# Reading a nanobody interface on an erythromycin esterase family protein

The starting design was a 116-residue nanobody, modelled against an erythromycin esterase family protein from Bacteroidota. It sat across a polar loop of the target and reached into a largely hydrophobic patch beside it.

Target sequence: MFENAKWIVENKSKNGKAFIWAHNEHINNKGFGNYSNRNIYNFGRHMKEYFKNDYYSVGFDFGTGTQAGYFSNTNEKPSWKKVELNKPFAKTYAETLIDTKDEIYFIDIYKALNGSSSNFFKKKTEQIVAGGGGFNPKNNHLYQKKFSEMYDGLIFVKNITLPTNNLISK

Starting nanobody: QLQLVESGGGLVQAGGSLRLSCTASGSTNGAGWFRQGPGKEREFVAYIGYSGSITYYADSVKGRFTISRDNAKNTLYLQMNSLKSEDTAVYYCAASETPFTELDVWGKGTRVTVSS

Predicted starting complex, target first:
């Protein structure tokens, strides 16, 4: 993925600009899984190390709402189910980020690091990471992150809803 | 434009209490109090999040000062107890319209003098 994106930016894109849409695990500046100095390199870390300040990663997080989850590790037949999250998990970034009047907002992390919220973004705190099976609350979806080192910007959505067009053919 | 107006400053004896208010012309996200003593730089006093569940205090005031807010009145408060002469300052409220960013709107301040 990195080598293809590098080639496109340097040889195909007009003015060297591109927009890349992918999961938080792929686009962040650090790597996959729990925060460490030894994270497996993701796409975003390769982009950030090569392009430096010409790469701007935007993470996504949410507070509450409805998701899909695949349930396969029970005595019942495996199935997709709706999962409602009525409050953020304790000791997550979302538990604090939901405390706002705004339903959707953007933070420039560099600006936030110059203000009274800097310690909050510098702490290692947990975030929900849902894979290809979606969100199943019986699985461990909480991964330690460090937002100050992983994202250049953040979009937060207070309440999310299920995607409709990709789950049901019309 | 968002505007902030402080009130409640005055003269008080050491060991006494005082409550500051800050009224905003509209709703805010994060808000806080700062102070500037004679011949000193402005310093952080306290911060409060939108709902009031998240608070931070400077070490010099922790346990003595309490920040609170009433969002229905667009008003921020600072309850100051066990006042010391070193608390003498002009107190400024500050707020932001944008969540989790720098507090970029400021009031003109209210003077607090703590006599010995």
């Amino acid at each position: 993925m990195f080598e293809n994106a590098k080639w496109i930016v340097e040889n195909k894109s007009k003015n060297g600009k591109a927009f890349i849409w992918a999961h938080n695990e792929h686009i962040n500046n650090k790597g996959f899984g729990n925060y460490s100095n030894r994270n497996i390199y993701n796409f975003g870390r390769h982009m950030k190390e090569y392009f430096k300040n010409d790469y701007y990663s935007v993470g996504f997080d949410f507070g509450t709402g409805t998701q899909a989850g695949y349930f396969s590790n029970t005595n019942e037949k495996p199935s997709w189910k709706k999962v409602e999250l009525n409050k953020p998990f304790a000791k997550t970034y979302a538990e604090t980020l939901i405390d706002t009047k705004d339903e959707i907002y953007f933070i420039d992390i560099y600006k936030a690091l110059n203000g009274s919220s800097s310690n909050f973004f510098k702490k290692k705190t947990e975030q929900i990471v849902a894979g290809g099976g979606g969100f199943n609350p019986k699985n461990n979806h909480l991964y330690q992150k460090k937002f100050s080192e992983m994202y250049d910007g953040l979009i937060f959505v207070k309440n999310i809803t299920l995607p409709t067009n990709n789950l049901i053919s019309k | 434009q968002l505007q902030l107006v402080e009130s409640g400053g005055g003269l008080v004896q050491a060991g006494g209490s005082l409550r500051l208010s800050c009224t905003a012309s509209g709703s805010t996200n994060g808000a806080g109090w700062f102070r500037q003593g004679p011949g000193k730089e402005r310093e952080f006093v306290a911060y409060i999040g939108y709902s009031g569940s998240i608070t931070y205090y400077a070490d010099s005031v922790k346990g003595r000062f309490t920040i609170s807010r009433d969002n229905a009145k667009n008003t921020l408060y600072l309850q100051m107890n066990s006042l010391k002469s070193e608390d003498t300052a002009v107190y400024y409220c500050a707020a932001s319209e944008t969540p989790f960013t720098e507090l970029d709107v400021w009031g003109k301040g209210t003077r607090v003098t703590v006599s010995s």

Residues are numbered sequentially along each chain, without an antibody numbering scheme. The target loop ran from Asp99 to Asp102 and was met by the binder's Asn29, Tyr50, Ser51, Ile54 and Pro99. Binder Phe100 lay on the neighboring patch, where helix and strand residues came together, and binder Glu102 touched another loop at target Gly115. All structures and binding changes described here are a computational model's predictions, not experimental observations.

Each mutant was made from the best design so far, called the working design, and compared with it.

## Along the target's Asp99 to Asp102 loop

The first mutation, Y50N, put a small amide in place of a binder ring that rested against target Asp99, Thr100 and Lys101. Predicted affinity was lower. The mutant could not be placed reliably on the target, so its contacts are unknown. Asparagine was probably too small to cover the stretch of loop that tyrosine had spanned.

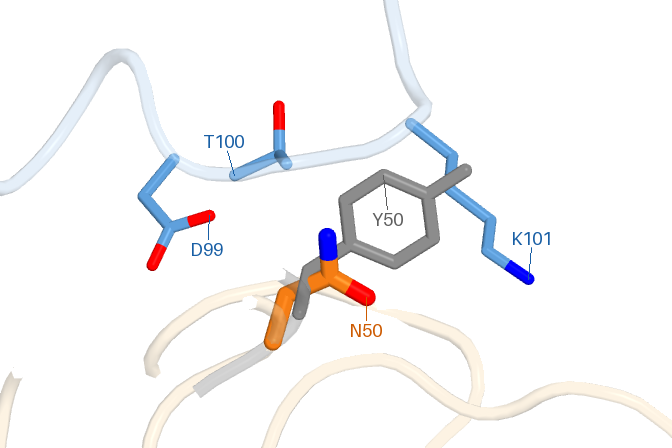
Y50N is shown with the old side chain in gray, the new one in orange, and target Asp99, Thr100 and Lys101 in blue. The close-ups each come from a single predicted structure, whose polar contacts are dashed; the text counts only contacts that most of the models share.

Binder Asn29 hydrogen-bonded to target Thr100, Asp102 and the backbone of Lys101. N29D, which kept its shape but added a negative charge, was predicted to impair binding. No dependable structure emerged, but chemistry suggests a reason: aspartate lacks the amide's hydrogen-bond donor and could be repelled by target Asp102.

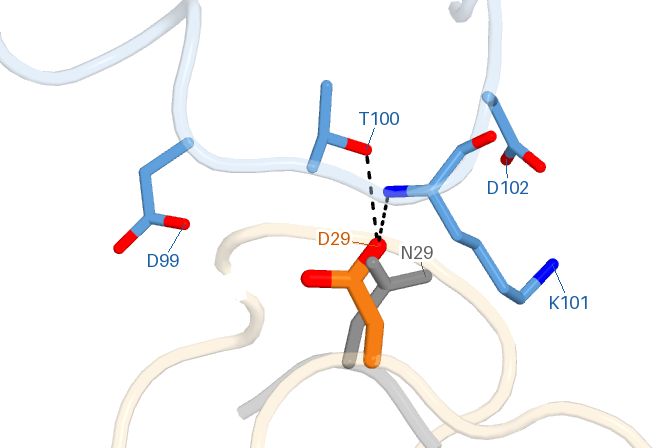
N29D beside target Asp99, Thr100, Lys101 and Asp102.

S51T added a methyl group to binder Ser51, which hydrogen-bonded to target Asp99 through both backbone and side chain. Predicted affinity was about the same. Threonine kept those bonds and packed against the aspartate, which also gained a bond from the backbone of binder Tyr50. The shared hydroxyl may have been what mattered, and the working design kept serine.

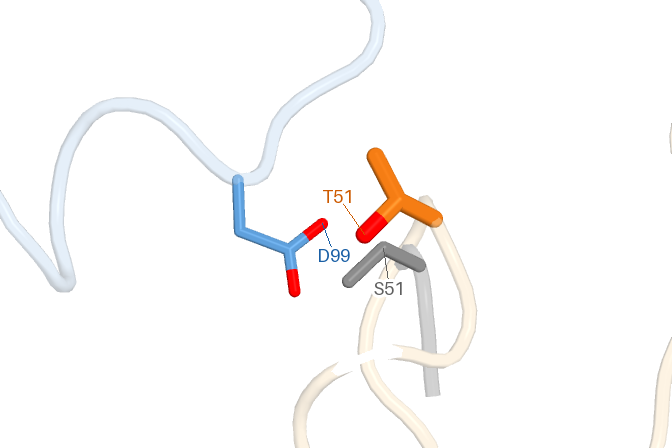
S51T next to target Asp99.

Binder Ser27 only grazed target Lys101, and S27Q gave it a longer reach. The mutant was predicted to bind about as well as the working design and was not kept. Glutamine did settle against the lysine, but contact with such a flexible residue may be worth little.

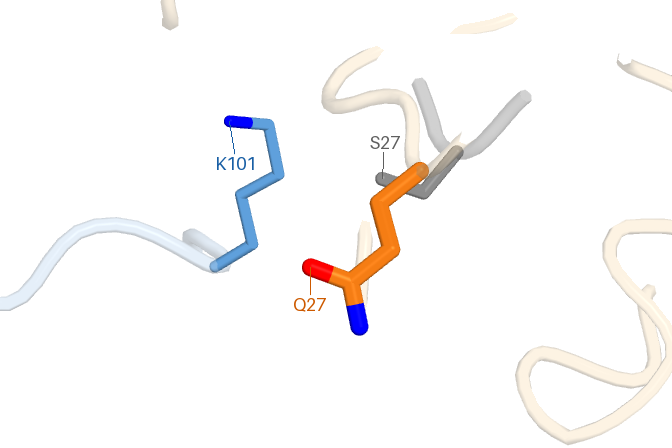
S27Q with target Lys101.

N29Y returned to the binder asparagine that bonded to target Thr100, Lys101 and Asp102, this time installing an aromatic ring. This mutant was predicted to bind worse, and its position on the target was uncertain. Since both a similarly sized acid and a bulky ring fell short, the site seemed to suit a compact, neutral group able to donate and accept hydrogen bonds.

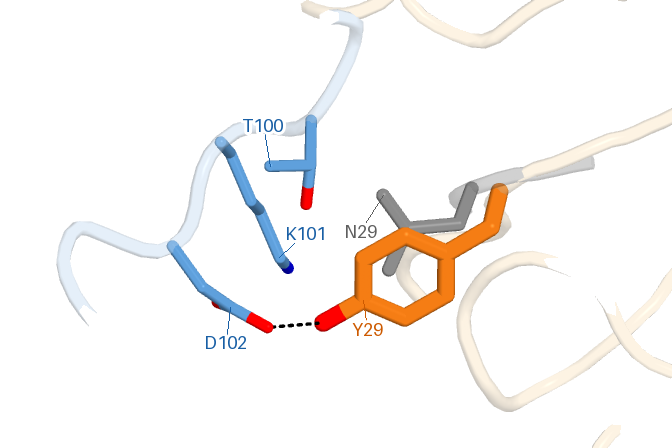
N29Y alongside target Thr100, Lys101 and Asp102.

## Where the loop meets the hydrophobic patch

Binder Pro99 nestled against target Thr100, Asp102 and Tyr105. Exchanging it for tryptophan, in P99W, lowered predicted affinity. The model gave no trustworthy arrangement for the complex. The large ring may have crowded the site, or the binder's loop may have needed proline's backbone constraint.

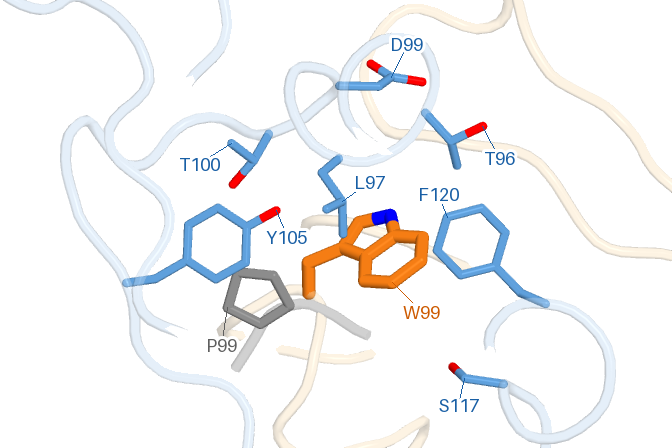
P99W among target residues including Leu97, Thr100, Tyr105 and Phe120.

Next door, F100N replaced the binder phenylalanine that lay against target Thr96, Leu97, Tyr105, Ile107 and Phe121. The mutation was predicted to impair binding, and no new contacts could be assigned with confidence. A small polar amide is a poor substitute for a ring among mostly nonpolar neighbors, so lost hydrophobic burial is the likely cause.

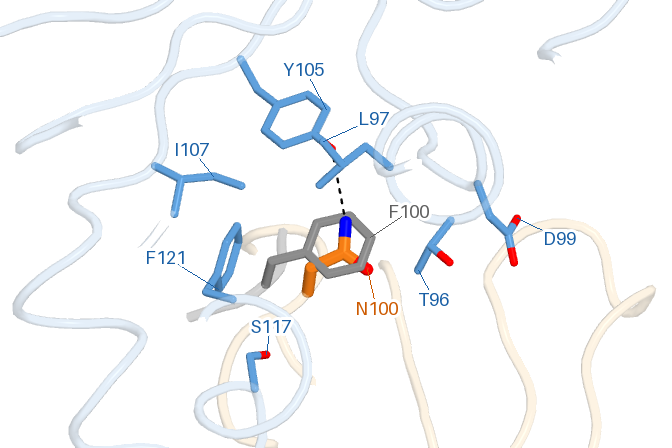
F100N with target residues including Thr96, Leu97, Tyr105, Ile107 and Phe121.

P99I put a branched aliphatic side chain where the binder's proline met target Thr100, Asp102 and Tyr105. Predicted affinity was lower, with no reliable placement of the mutant. Isoleucine is much smaller than tryptophan, so the two results together hinted that proline's compact shape or rigid backbone mattered more than hydrophobicity alone.

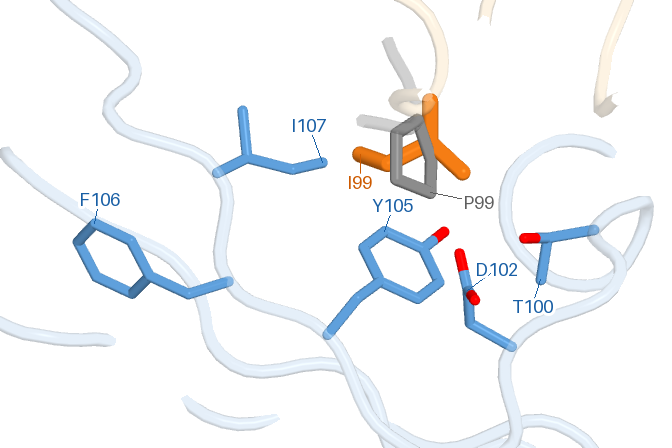
P99I near target Thr100, Asp102, Tyr105, Phe106 and Ile107.

S51R swapped the binder serine that hydrogen-bonded to target Asp99 for a long, positively charged arginine. The mutant was predicted to bind worse, and how it would sit remained unclear. Opposite charges can attract, but a salt bridge needs room to form. With threonine tolerated here, the position appeared to favor a short side chain carrying a hydroxyl. The working design was still the starting sequence.

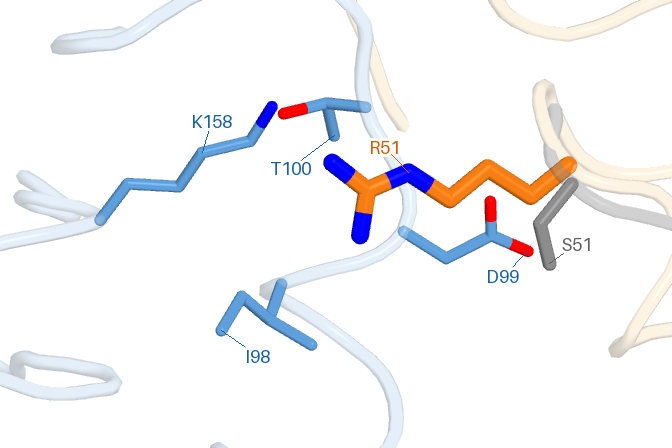
S51R with target Ile98, Asp99, Thr100 and Lys158.

## Around target Ser116, Phe120 and Asp99

E102D shortened binder Glu102, which rested on target Gly115, by one methylene group. Predicted affinity was higher. The new aspartate still touched Gly115 and now hydrogen-bonded to both the backbone and side chain of target Ser116. Elsewhere, binder Ile54 lost contact with target Thr96, and binder Phe100 with target Phe121. The charge had not changed, so the shorter side chain probably held its carboxylate at a more suitable distance from the loop. E102D entered the working design.

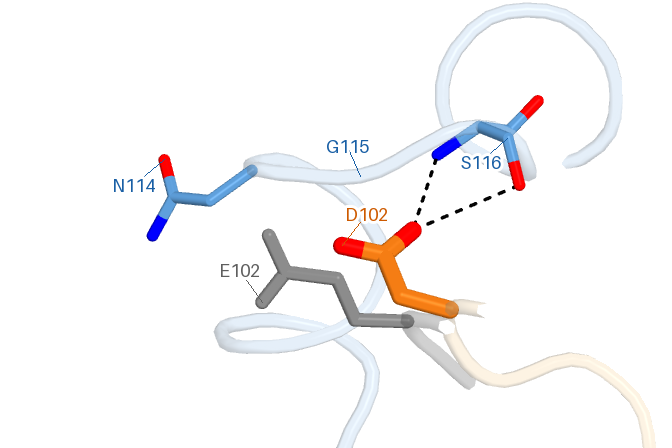
E102D beside target Asn114, Gly115 and Ser116.

On that background, G49S gave a side chain to binder Gly49, which had only brushed target Asp99. The mutation was predicted to improve binding. Ser49 hydrogen-bonded to that aspartate and packed against target Phe120. Its binder neighbors joined in: Tyr47 met target Ser116 and Phe120, and Ser53 bonded to target Asp99. Meanwhile, binder Phe100 let go of target Ile107, and binder Asp102 of target Gly115. Serine plausibly filled a small gap while offering the target's carboxylate another donor. G49S was carried forward.

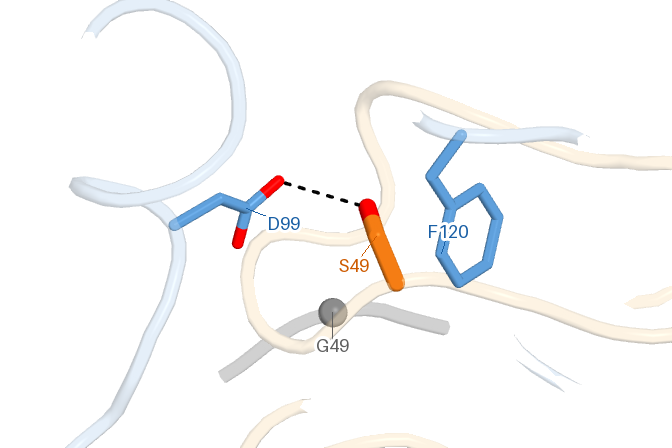
G49S with target Asp99 and Phe120.

In this working design, binder Ile54 leaned on target Phe120. I54M replaced it with a longer, unbranched side chain, and the mutant was predicted to bind better. Methionine held on to Phe120 while also reaching target Thr96 and Asp99. Its flexibility likely let it follow the surface more closely, enough to offset binder Tyr56 losing its contact with Phe120 and its hydrogen bond to the backbone of target Asn119. I54M was kept.

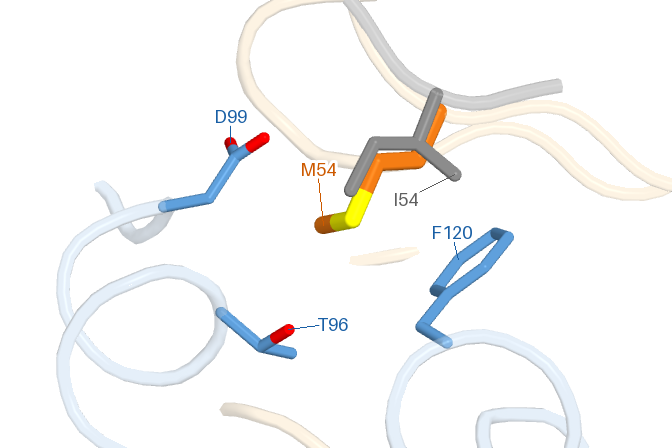
I54M alongside target Thr96, Asp99 and Phe120.

Binder Tyr56 still touched target Asn119, and Y56I traded its ring for a shorter aliphatic group. Predicted affinity was lower. Isoleucine found no lasting contact, and binder Tyr47 came away from target Ser116, Ser117 and Phe120. Binder Phe100 gained packing on target Ile107 and a backbone hydrogen bond to target Ser117, apparently too little to compensate. Tyr56 may have helped seat this whole side of the nanobody, and it stayed.

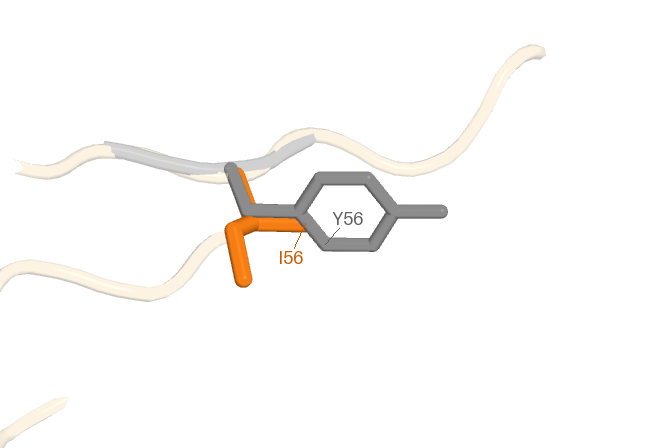
Y56I, with the old binder laid onto the new pose and no target residue near enough to draw.

## The rim near target Lys101 and Phe106

T28Y placed a tyrosine where binder Thr28 made only glancing contact with target Lys101. Predicted binding was essentially unchanged, and threonine was retained. The ring touched the lysine just as lightly, suggesting that this position lay too far toward the edge for extra bulk to count.

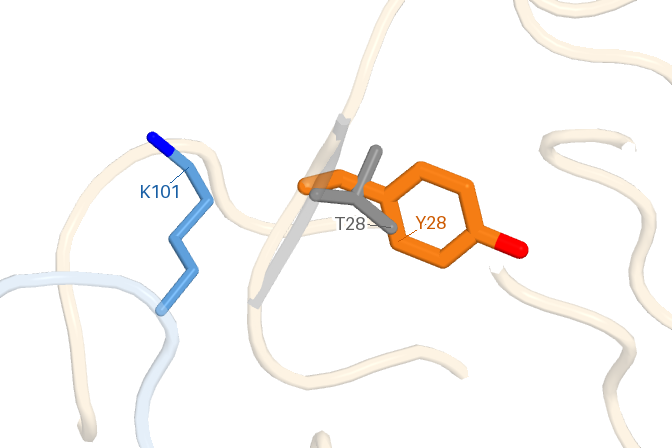
T28Y near target Lys101.

Binder Thr98 had no consistent contact with the target, and T98Y introduced a tyrosine there too. Predicted affinity stayed about level, so the mutation was not adopted. Tyr98 packed against target Phe106 and hydrogen-bonded to its backbone. These contacts do not explain why there was no gain.

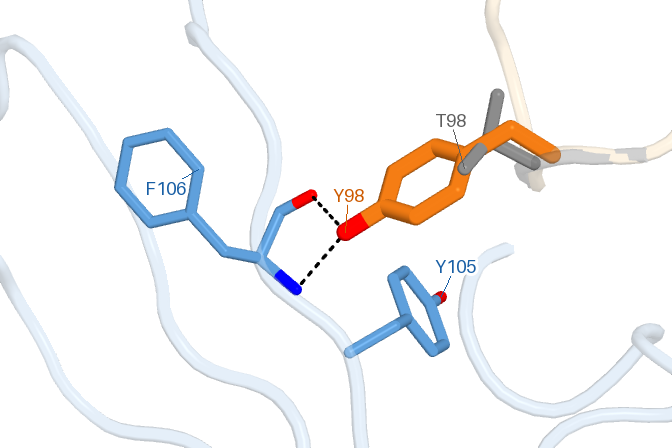
T98Y beside target Tyr105 and Phe106.

## The interface as a whole

The best design overall combined G49S, I54M and E102D. It was predicted to bind far better than the starting nanobody, although confidence in its modelled interface was only moderate.

Final nanobody: QLQLVESGGGLVQAGGSLRLSCTASGSTNGAGWFRQGPGKEREFVAYISYSGSMTYYADSVKGRFTISRDNAKNTLYLQMNSLKSEDTAVYYCAASETPFTDLDVWGKGTRVTVSS

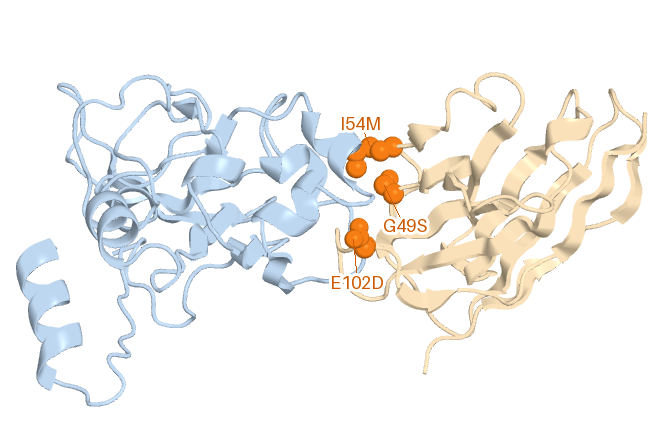
The final complex, with the target in pale blue, the binder in pale orange, and the side chains changed by G49S, I54M and E102D as orange spheres.

The predictions favor a binder that surrounds target Asp99 with small hydrogen-bond donors. Binder Ser49, Ser51 and Ser53 filled that role, with threonine an acceptable alternative at 51. Along the rest of that loop, they favor a neutral amide at binder position 29, a broad aromatic ring at 50 and proline at 99.

For the nonpolar surface, the preferred binder residues are phenylalanine at 100, against target Leu97, Tyr105 and Phe121, and a flexible methionine at 54, spanning target Thr96 and Phe120. Binder Tyr47 and Tyr56 cover the target's stretch from Ser116 to Phe120, and a short acid at binder position 102 suits the backbone of target Ser116.

The predictions argue against replacing the binder's rings at 50, 56 or 100 with smaller side chains, giving up Pro99, or putting charge or much bulk at 29 or 51. Larger residues at binder positions 27, 28 and 98 made little difference, even when they added contacts. What the model favors on this target is a close fit of side-chain length and hydrogen bonding around its Asp99, Ser116 and Phe120, with the binder's aromatic contacts left in place.